The target is a fungal Complex 1 LYR protein domain-containing protein.

Target sequence: MARLSGLQKEVLRLYRKCLRECRKKPEATRAHFKAFARTEFEKNIKVDKRDFSAIEFLLRKGSRQLEMYASPGVKDIR

Starting antibody Fv, numbered sequentially along each chain: VH: EVQLVESGGGLVQPGGSLRLSCAASGYSISYYFAHWVRQAPGKGLEWIGGIFAGTNYKIFSPKFKGRFTISADTSKNTAYLQMNSLRAEDTAVYYCARRSEEEFFAYWGQGTLVTVSS VL: DIQMTQSPSSLSASVGDRVTITCRASSSVSSLRVHWYQQKPGKAPKLLIYSNSNLASGVPSRFSGSRSGTDFTLTISSLQPEDFATYYCQQSRYPATFGQGTKVEIK

Backbone model:
Amino acid sequence: MARLSGLQKEVLRLYRKCLRECRKKPEATRAHFKAFARTEFEKNIKVDKRDFSAIEFLLRKGSRQLEMYASPGVKDIR
Amino acid sequence: EVQLVESGGGLVQPGGSLRLSCAASGYSISYYFAHWVRQAPGKGLEWIGGIFAGTNYKIFSPKFKGRFTISADTSKNTAYLQMNSLRAEDTAVYYCARRSEEEFFAYWGQGTLVTVSS
Amino acid sequence: DIQMTQSPSSLSASVGDRVTITCRASSSVSSLRVHWYQQKPGKAPKLLIYSNSNLASGVPSRFSGSRSGTDFTLTISSLQPEDFATYYCQQSRYPATFGQGTKVEIK
């Protein structure tokens, strides 16, 4: 892996937060949240750092997903 | 109903500092970049940088990195541009702007004038 | 970084004329997207065209945009009195850059 950009570091921070929230989910569904978070992280780390639209979309999506993961009402995802 | 209102412009001496505000309403700044764009008298538009307030992620034009910083206060739904070591060539109208979801800068404030003069 | 060279820098035209403004990108990146803005004195820019050819909400259909290679074009098919303004192109790859503007004046 080459040196991480500022965007890549932010994507990694979001991913770590998602993993922390996954620990709070019911044991039966925790793997679904973790797999989903990993898949989104892998997509986001590859984003073109010169593409404003892609950057904003991914940051917005990541923020909304973290909010969803942190919600006590969300028990499972697919 | 999306509105952006800049404030904090005025007259400042060379070497001075000034903080501009961009107060947003009709949406949350936590989910969109707030961008700063300036226009010197009689000249074109120039992008300065932006902040995604939800994660505090910042991007800057290489030209302005170092002298200008961008911040946000999500509780006030407001973004800020801190300008330091101001020079005469920094005299301009300063706008904040936001993209719509499919369009580029669809929303602009009215601008605030910064004049750097002795 | 991508520079946008806009031409002409000014033009004089009459109501009813067809007006064409061109921006040339310094790079031929195929994914390049260009946006067009109208600005009247003392006002903020107003988005007209986004992503090369899409008409922004509320913008009259006399405005259109197109791309050919590194050339991006804004066309006003029949100039109206309210169209006398300065027009800017803008490319949206980091760092974002604007053309220098085209002032459209009454002949």

All structures and outcomes here are computed predictions, not laboratory measurements.

What follows from changing heavy-chain Phe52 to Leu, heavy-chain Glu101 to Asp and light-chain Arg93 to Tyr? The phenylalanine rests against target Glu56, Leu59 and Arg60, the glutamate grazes target Arg64, and the arginine salt-bridges target Asp48.

Prediction: This mutant is expected to hurt binding, so the starting design remains the incumbent, the best so far. No reliable pose emerges to explain why.

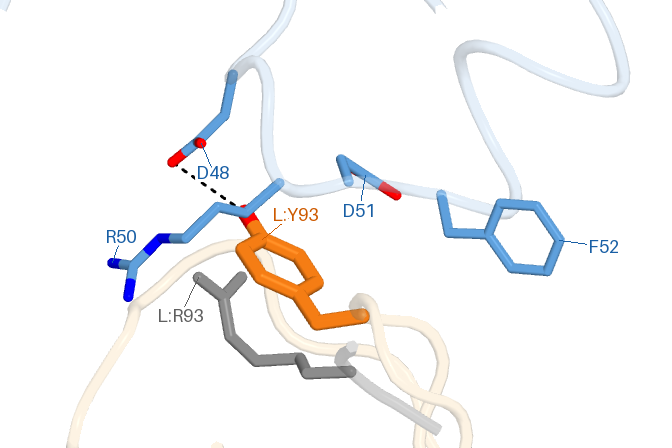
Light-chain Arg93 to Tyr near target Asp48 and Arg50, with the old side chain gray, the new orange and target residues blue. In every panel, a dashed line is a polar contact in that particular model; the text goes by what most predictions agree on, which may be fewer bonds.

What about heavy-chain Tyr31 to Lys, heavy-chain Gly54 to Ala and light-chain Ala96 to Gly? The tyrosine contacts target Arg60, Ser63, Arg64 and Glu67, the glycine has no steady partner, and the alanine meets target Phe52.

Prediction: The edits are predicted to diminish binding and are dropped. The pose is uncertain, but the target's arginines may repel lysine.

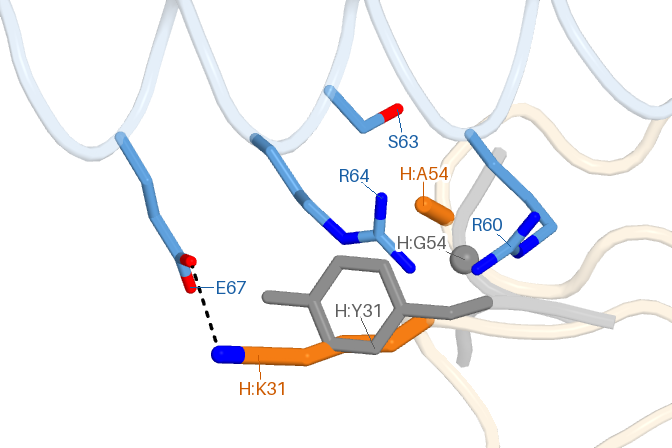
Heavy-chain Tyr31 to Lys and Gly54 to Ala, with target Arg60 and Arg64.

How do heavy-chain Phe52 to Met, heavy-chain Arg99 to Glu and light-chain Pro95 to Tyr fare? The phenylalanine touches target Leu59, the arginine salt-bridges target Glu56, and the proline brushes target Arg50.

Prediction: They are expected to hurt greatly, and the incumbent stays. Contacts are unresolved, though glutamate beside target Glu56 could bring repulsion.

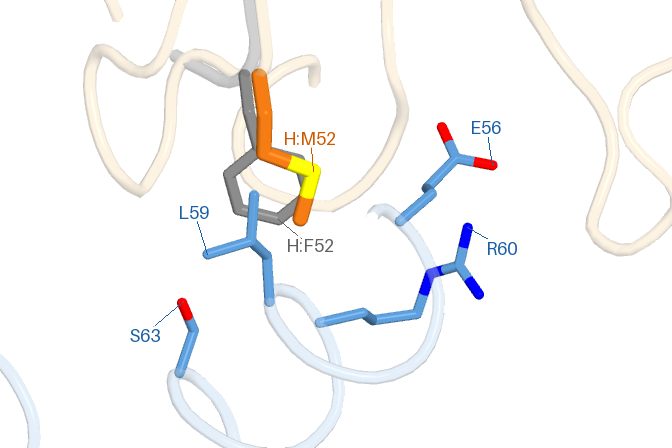
Heavy-chain Phe52 to Met, overlaid on the earlier pose, near target Glu56 and Leu59.

What if light-chain Ser92 and Ala96 both change to Trp? In CDR-L3, the serine skims target Arg50 and Phe52, while the alanine sits against the latter.

Prediction: The pair is predicted to diminish binding and is discarded. No dependable pose results; two indole rings may crowd this spot.

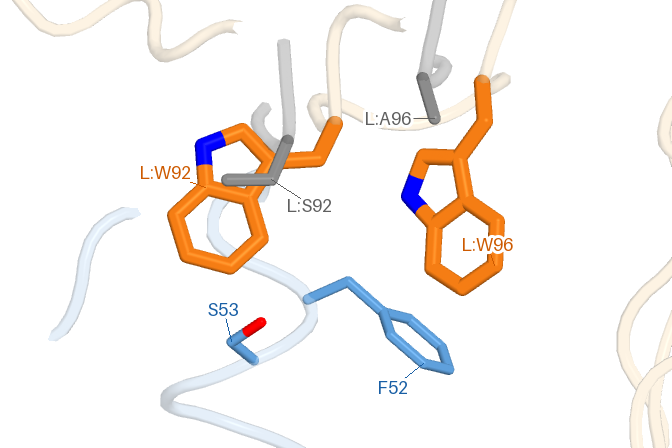
Light-chain Ser92 to Trp and Ala96 to Trp beside target Phe52 and Ser53.

What comes of heavy-chain Ser28 to Thr, Thr55 to Ser and Arg99 to Ile? The serine lacks steady contacts, the threonine hydrogen-bonds target Glu10 and touches target Leu14, and the arginine engages target Ser53 and Glu56.

Prediction: Expected to hurt, this mutant is set aside. Its placement is unclear, though losing threonine's methyl group might cost some packing.

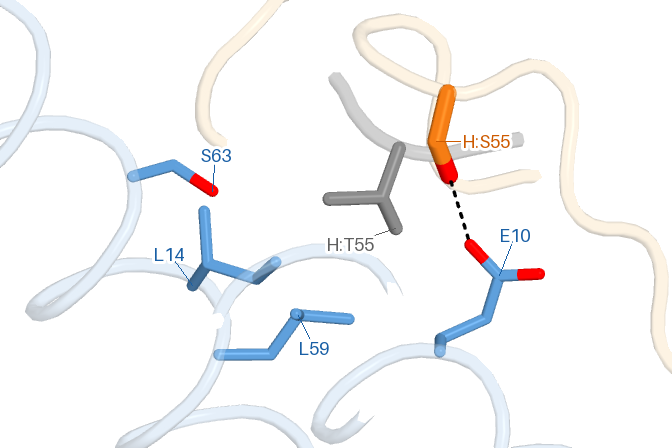
Heavy-chain Thr55 to Ser near target Glu10 and Leu14.

How about heavy-chain Thr55 to His, heavy-chain Arg99 to Ala and light-chain Arg93 to Phe? The original residues pair with target Glu10, Glu56 and Asp48, respectively.

Prediction: These edits are predicted to diminish binding sharply and are dropped. The geometry is unsettled, but three target carboxylates may lose partners without compensation.

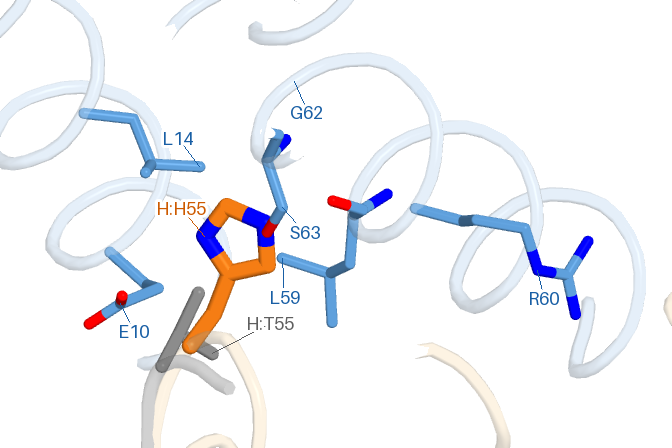
Heavy-chain Thr55 to His, overlaid on the earlier pose, near target Glu10 and Leu14.

What happens with heavy-chain Tyr31 to Ala, heavy-chain Phe52 to Met and light-chain Tyr94 to Ile? Both heavy-chain rings lie against target Arg60, while the light-chain tyrosine contacts target Arg50 and Phe52.

Prediction: Binding is expected to stay about the same, and the incumbent remains. Alanine loses the ring's contacts, while methionine still touches target Glu56 and Leu59. Alanine and isoleucine preserve backbone hydrogen bonds to target Arg60 and Arg50, respectively, which may explain the tolerance.

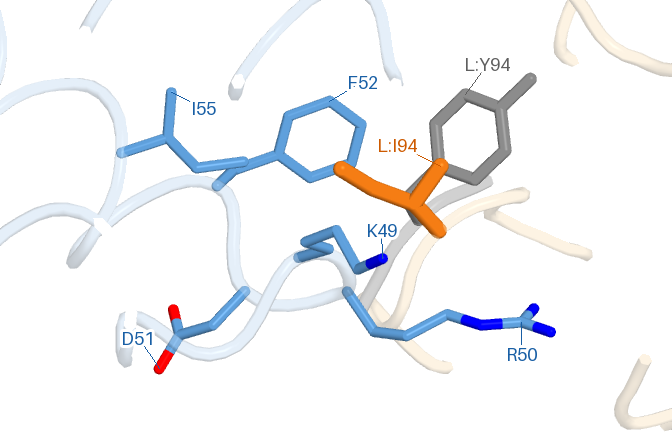
Light-chain Tyr94 to Ile beside target Arg50 and Phe52.

What results from heavy-chain Arg99 to Lys, heavy-chain Phe104 to Leu and light-chain Tyr94 to Thr? The arginine pairs with target Glu56, and both rings press against target Phe52.

Prediction: The combination is expected to hurt and is not kept. Without a trustworthy pose, thinner packing around target Phe52 is only a guess.

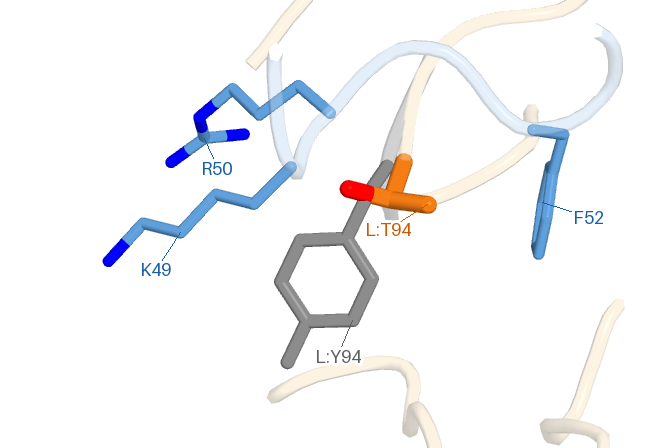
Light-chain Tyr94 to Thr beside target Arg50 and Phe52.

How does binding respond to heavy-chain Tyr31 to Glu, heavy-chain Phe52 to Leu and light-chain Ser92 to Ala? The rings lie along the target helix bearing Arg60, and the serine grazes target Phe52.

Prediction: This mutant is predicted to diminish binding greatly, leaving the incumbent in place. Its contacts are uncertain; branched leucine may fit the helix poorly.

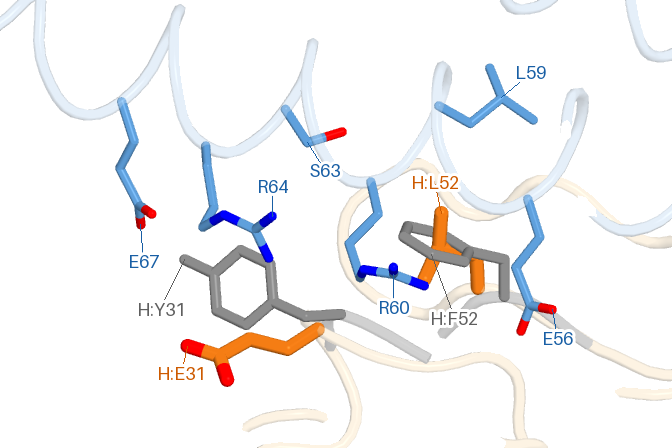
Heavy-chain Tyr31 to Glu and Phe52 to Leu near target Leu59, Arg60 and Arg64.

What of heavy-chain Tyr31 to Ser, heavy-chain Phe52 to Trp and light-chain Ala96 to Leu? The first two share target Arg60, and the alanine touches target Phe52.

Prediction: Together they are expected to hurt, so the incumbent stands. No clear pose singles out a cause.

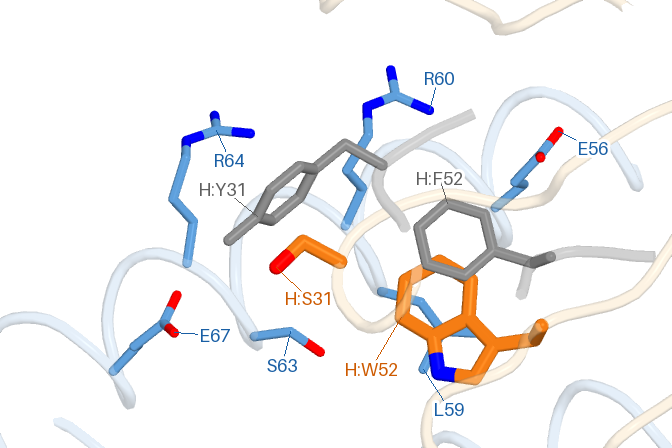
Heavy-chain Phe52 to Trp and Tyr31 to Ser near target Leu59, Arg60 and Arg64.

Where do heavy-chain Tyr31 to Phe, heavy-chain Phe52 to Leu and light-chain Arg93 to Thr lead? The tyrosine hydrogen-bonds target Glu67, the phenylalanine meets target Leu59, and the arginine contacts target Asp48 and Arg50.

Prediction: The set is predicted to diminish binding severely and is discarded. The pose is unresolved, but this leucine's recurrence in unfavorable mutants makes it a suspect.

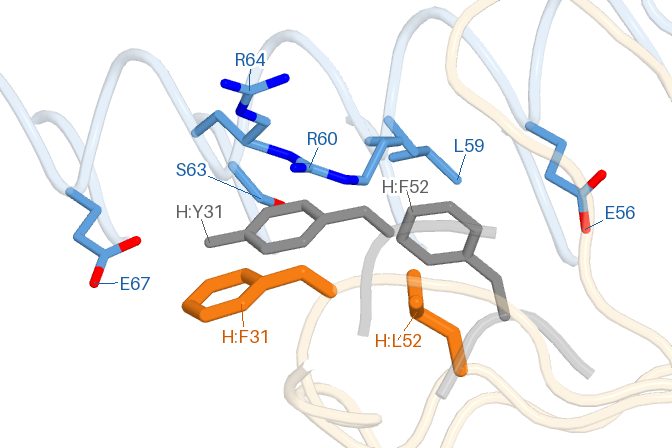
Heavy-chain Tyr31 to Phe and Phe52 to Leu near target Leu59 and Glu67.

What follows from heavy-chain Glu103 to Gly, light-chain Ser92 to Val and light-chain Arg93 to Trp? The glutamate has no steady partner, the serine brushes target Arg50 and Phe52, and the arginine salt-bridges target Asp48 while lying against target Arg50.

Prediction: This mutant is predicted to boost binding and becomes the incumbent. Valine nestles against target Ser53 with a backbone-to-backbone hydrogen bond, and glycine grazes the same residue. Tryptophan spreads over target Asp48, Arg50 and Asp51. Broader packing and relief of repulsion between arginines may outweigh the lost salt bridge, though no edit is tested alone.

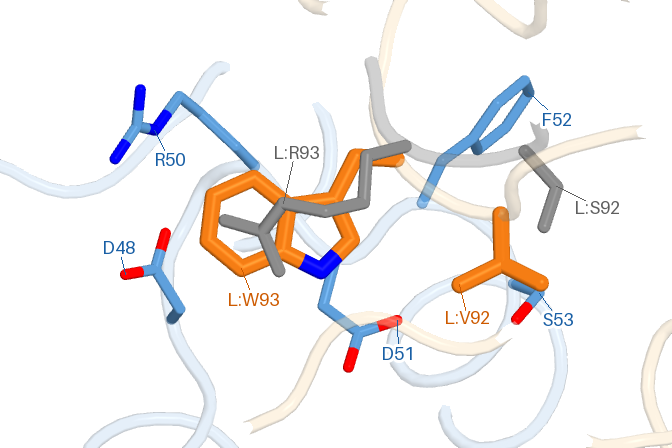
Light-chain Arg93 to Trp and Ser92 to Val beside target Asp48, Arg50 and Ser53.

What about heavy-chain Arg99 to Phe with light-chain Ala96 to Leu? The arginine, in CDR-H3, salt-bridges target Glu56 and contacts target Ser53 and Arg60; the alanine now has no stable contact.

Prediction: The pair is expected to help and is carried forward. Both new side chains meet target Phe52, and the phenylalanine also touches target Glu56. Heavy-chain Glu101 gains a salt bridge and a backbone hydrogen bond to target Arg60. Burying the target's aromatic ring, with less positive charge nearby, plausibly repays the arginine's lost bonds.

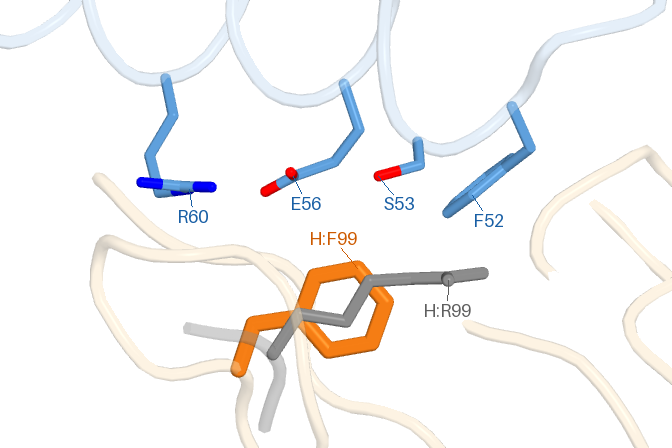
Heavy-chain Arg99 to Phe near target Phe52, Glu56 and Arg60.

How do heavy-chain Tyr31 to Val, light-chain Val92 to Ala and light-chain Tyr94 to Ile fare? The first lies on target Ser63, Arg64 and Glu67. The valine's backbone bonds to target Phe52 and Ser53, and the light-chain tyrosine's to target Arg50.

Prediction: They are expected to hurt badly and are dropped. No pose is dependable, but alanine may lose valine's packing against target Ser53.

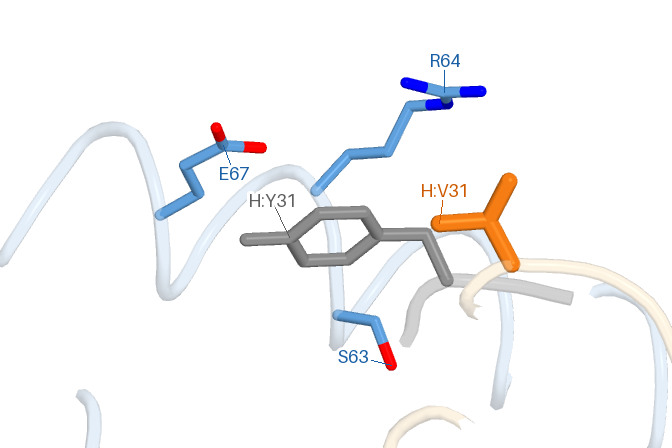
Heavy-chain Tyr31 to Val near target Ser63, Arg64 and Glu67.

What comes of heavy-chain Tyr31 to Arg, heavy-chain Gly103 to Leu and light-chain Leu96 to Phe? The tyrosine touches target Arg64, the glycine skims target Ser53 and Arg60, and the leucine meets target Phe52.

Prediction: The incumbent stays, as these edits are predicted to diminish binding steeply. With contacts unresolved, charge repulsion and crowding are both possible.

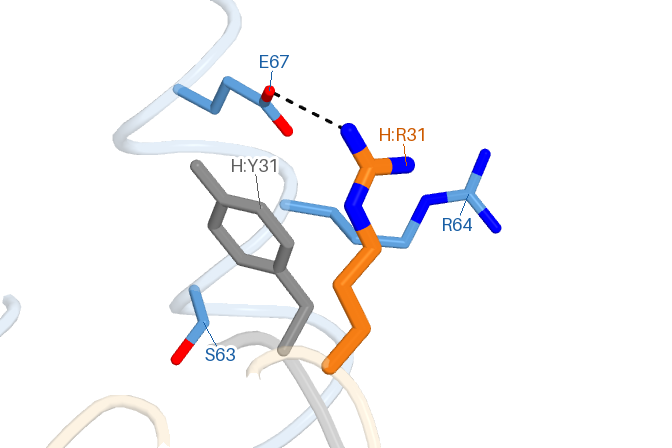
Heavy-chain Tyr31 to Arg near target Ser63, Arg64 and Glu67.

What happens with heavy-chain Phe52 to Met, Ser100 to Val and Glu101 to Lys? The phenylalanine contacts target Leu59, Arg60 and Ser63, the serine brushes target Arg60, and the glutamate salt-bridges target Arg60 and Arg64.

Prediction: This mutant is expected to hurt greatly and is discarded. Its pose is uncertain, but lysine probably replaces attraction to the arginines with repulsion.

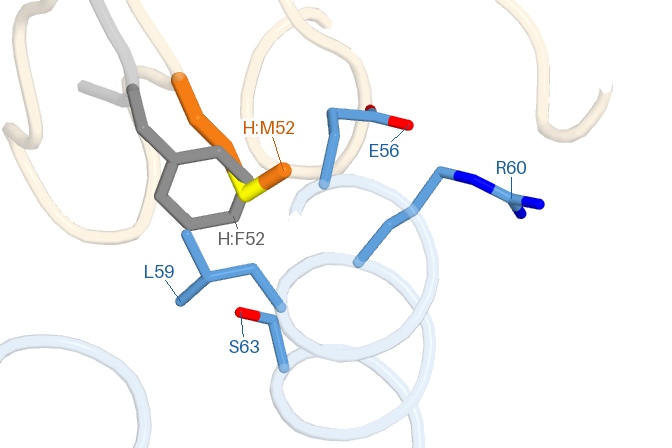
Heavy-chain Phe52 to Met near target Leu59, Arg60 and Ser63.

How about heavy-chain Tyr31 to Glu, heavy-chain Phe104 to Ala and light-chain Trp93 to Tyr? The tyrosine rests on target Ser63, Arg64 and Glu67, the phenylalanine now lacks steady contacts, and the tryptophan covers target Asp48, Arg50 and Asp51.

Prediction: Predicted to boost binding, this mutant takes over as incumbent. The new tyrosine keeps tryptophan's partners and hydrogen-bonds target Asp48, while light-chain Arg33 gains a salt bridge to target Asp51. Glutamate only grazes target Arg60, though its charge may suit that basic patch. The added polar bonds may contribute, but the edits' shares cannot be separated.

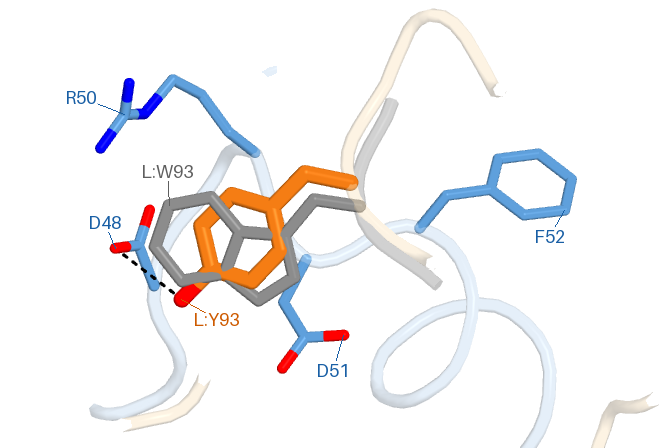
Light-chain Trp93 to Tyr beside target Asp48, Arg50 and Asp51.

What results from heavy-chain Phe52 to Tyr, Ser100 to Asp and Gly103 to Arg? The phenylalanine lies against target Leu59, Arg60 and Ser63. Both small residues skim target Arg60, and the glycine also brushes target Ser53.

Prediction: The edits are predicted to diminish binding sharply and are not kept. Tyrosine adds a hydrogen bond to target Ser63, and arginine reaches target Ser53, Ala54 and Phe57. However, heavy-chain Glu101 and light-chain Tyr93 lose hydrogen bonds to target Arg60 and Asp48, respectively. Added bulk may shift the interface, but the contacts do not fully explain so large a drop.

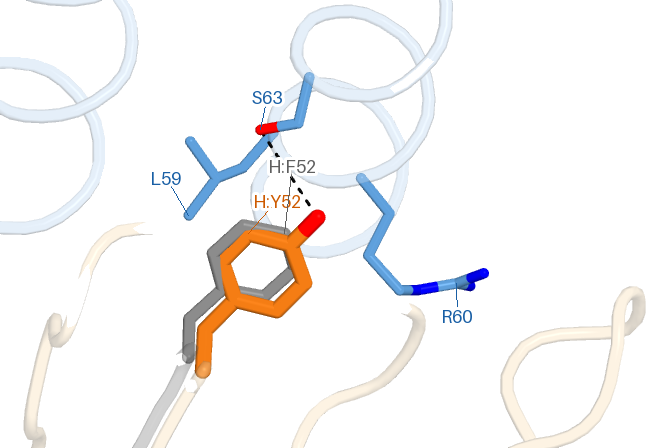
Heavy-chain Phe52 to Tyr near target Leu59, Arg60 and Ser63.

The best design overall combines heavy-chain Tyr31 to Glu, Arg99 to Phe, Glu103 to Gly and Phe104 to Ala with light-chain Ser92 to Val, Arg93 to Tyr and Ala96 to Leu. Together these edits are predicted to boost binding greatly over the start, and the interface is modelled with confidence.

Final sequence: VH: EVQLVESGGGLVQPGGSLRLSCAASGYSISEYFAHWVRQAPGKGLEWIGGIFAGTNYKIFSPKFKGRFTISADTSKNTAYLQMNSLRAEDTAVYYCARFSEEGAFAYWGQGTLVTVSS VL: DIQMTQSPSSLSASVGDRVTITCRASSSVSSLRVHWYQQKPGKAPKLLIYSNSNLASGVPSRFSGSRSGTDFTLTISSLQPEDFATYYCQQVYYPLTFGQGTKVEIK

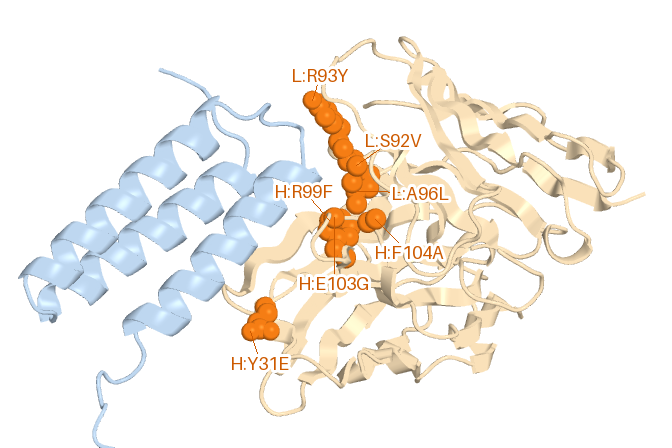
The final complex, with the target pale blue, the binder pale orange and side chains that differ from the start as orange spheres.

Against this target, the predictions favor a largely hydrophobic cradle for target Phe52, built from heavy-chain Phe33, His35, Ile59 and Phe99 and light-chain Leu96. Beside it, they favor light-chain Val92 and Tyr94 bonding to the target backbone, an aromatic hydrogen-bond donor such as light-chain Tyr93 at target Asp48, and positive light-chain Arg33 opposite target Asp51. Along the helices, they favor acidic heavy-chain Glu101 facing target Arg60 and Arg64, the plain ring of heavy-chain Phe52 on target Leu59, and hydroxyl-bearing heavy-chain Thr55 and Tyr57 near target Glu10 and Leu7.

The predictions argue against positive charge at heavy-chain 31 or 101, bulky replacements for heavy-chain Gly103, and aromatic rings at light-chain 96. Replacing heavy-chain Phe52 is at best neutral. Because every mutant combines edits, each single-position preference remains an inference.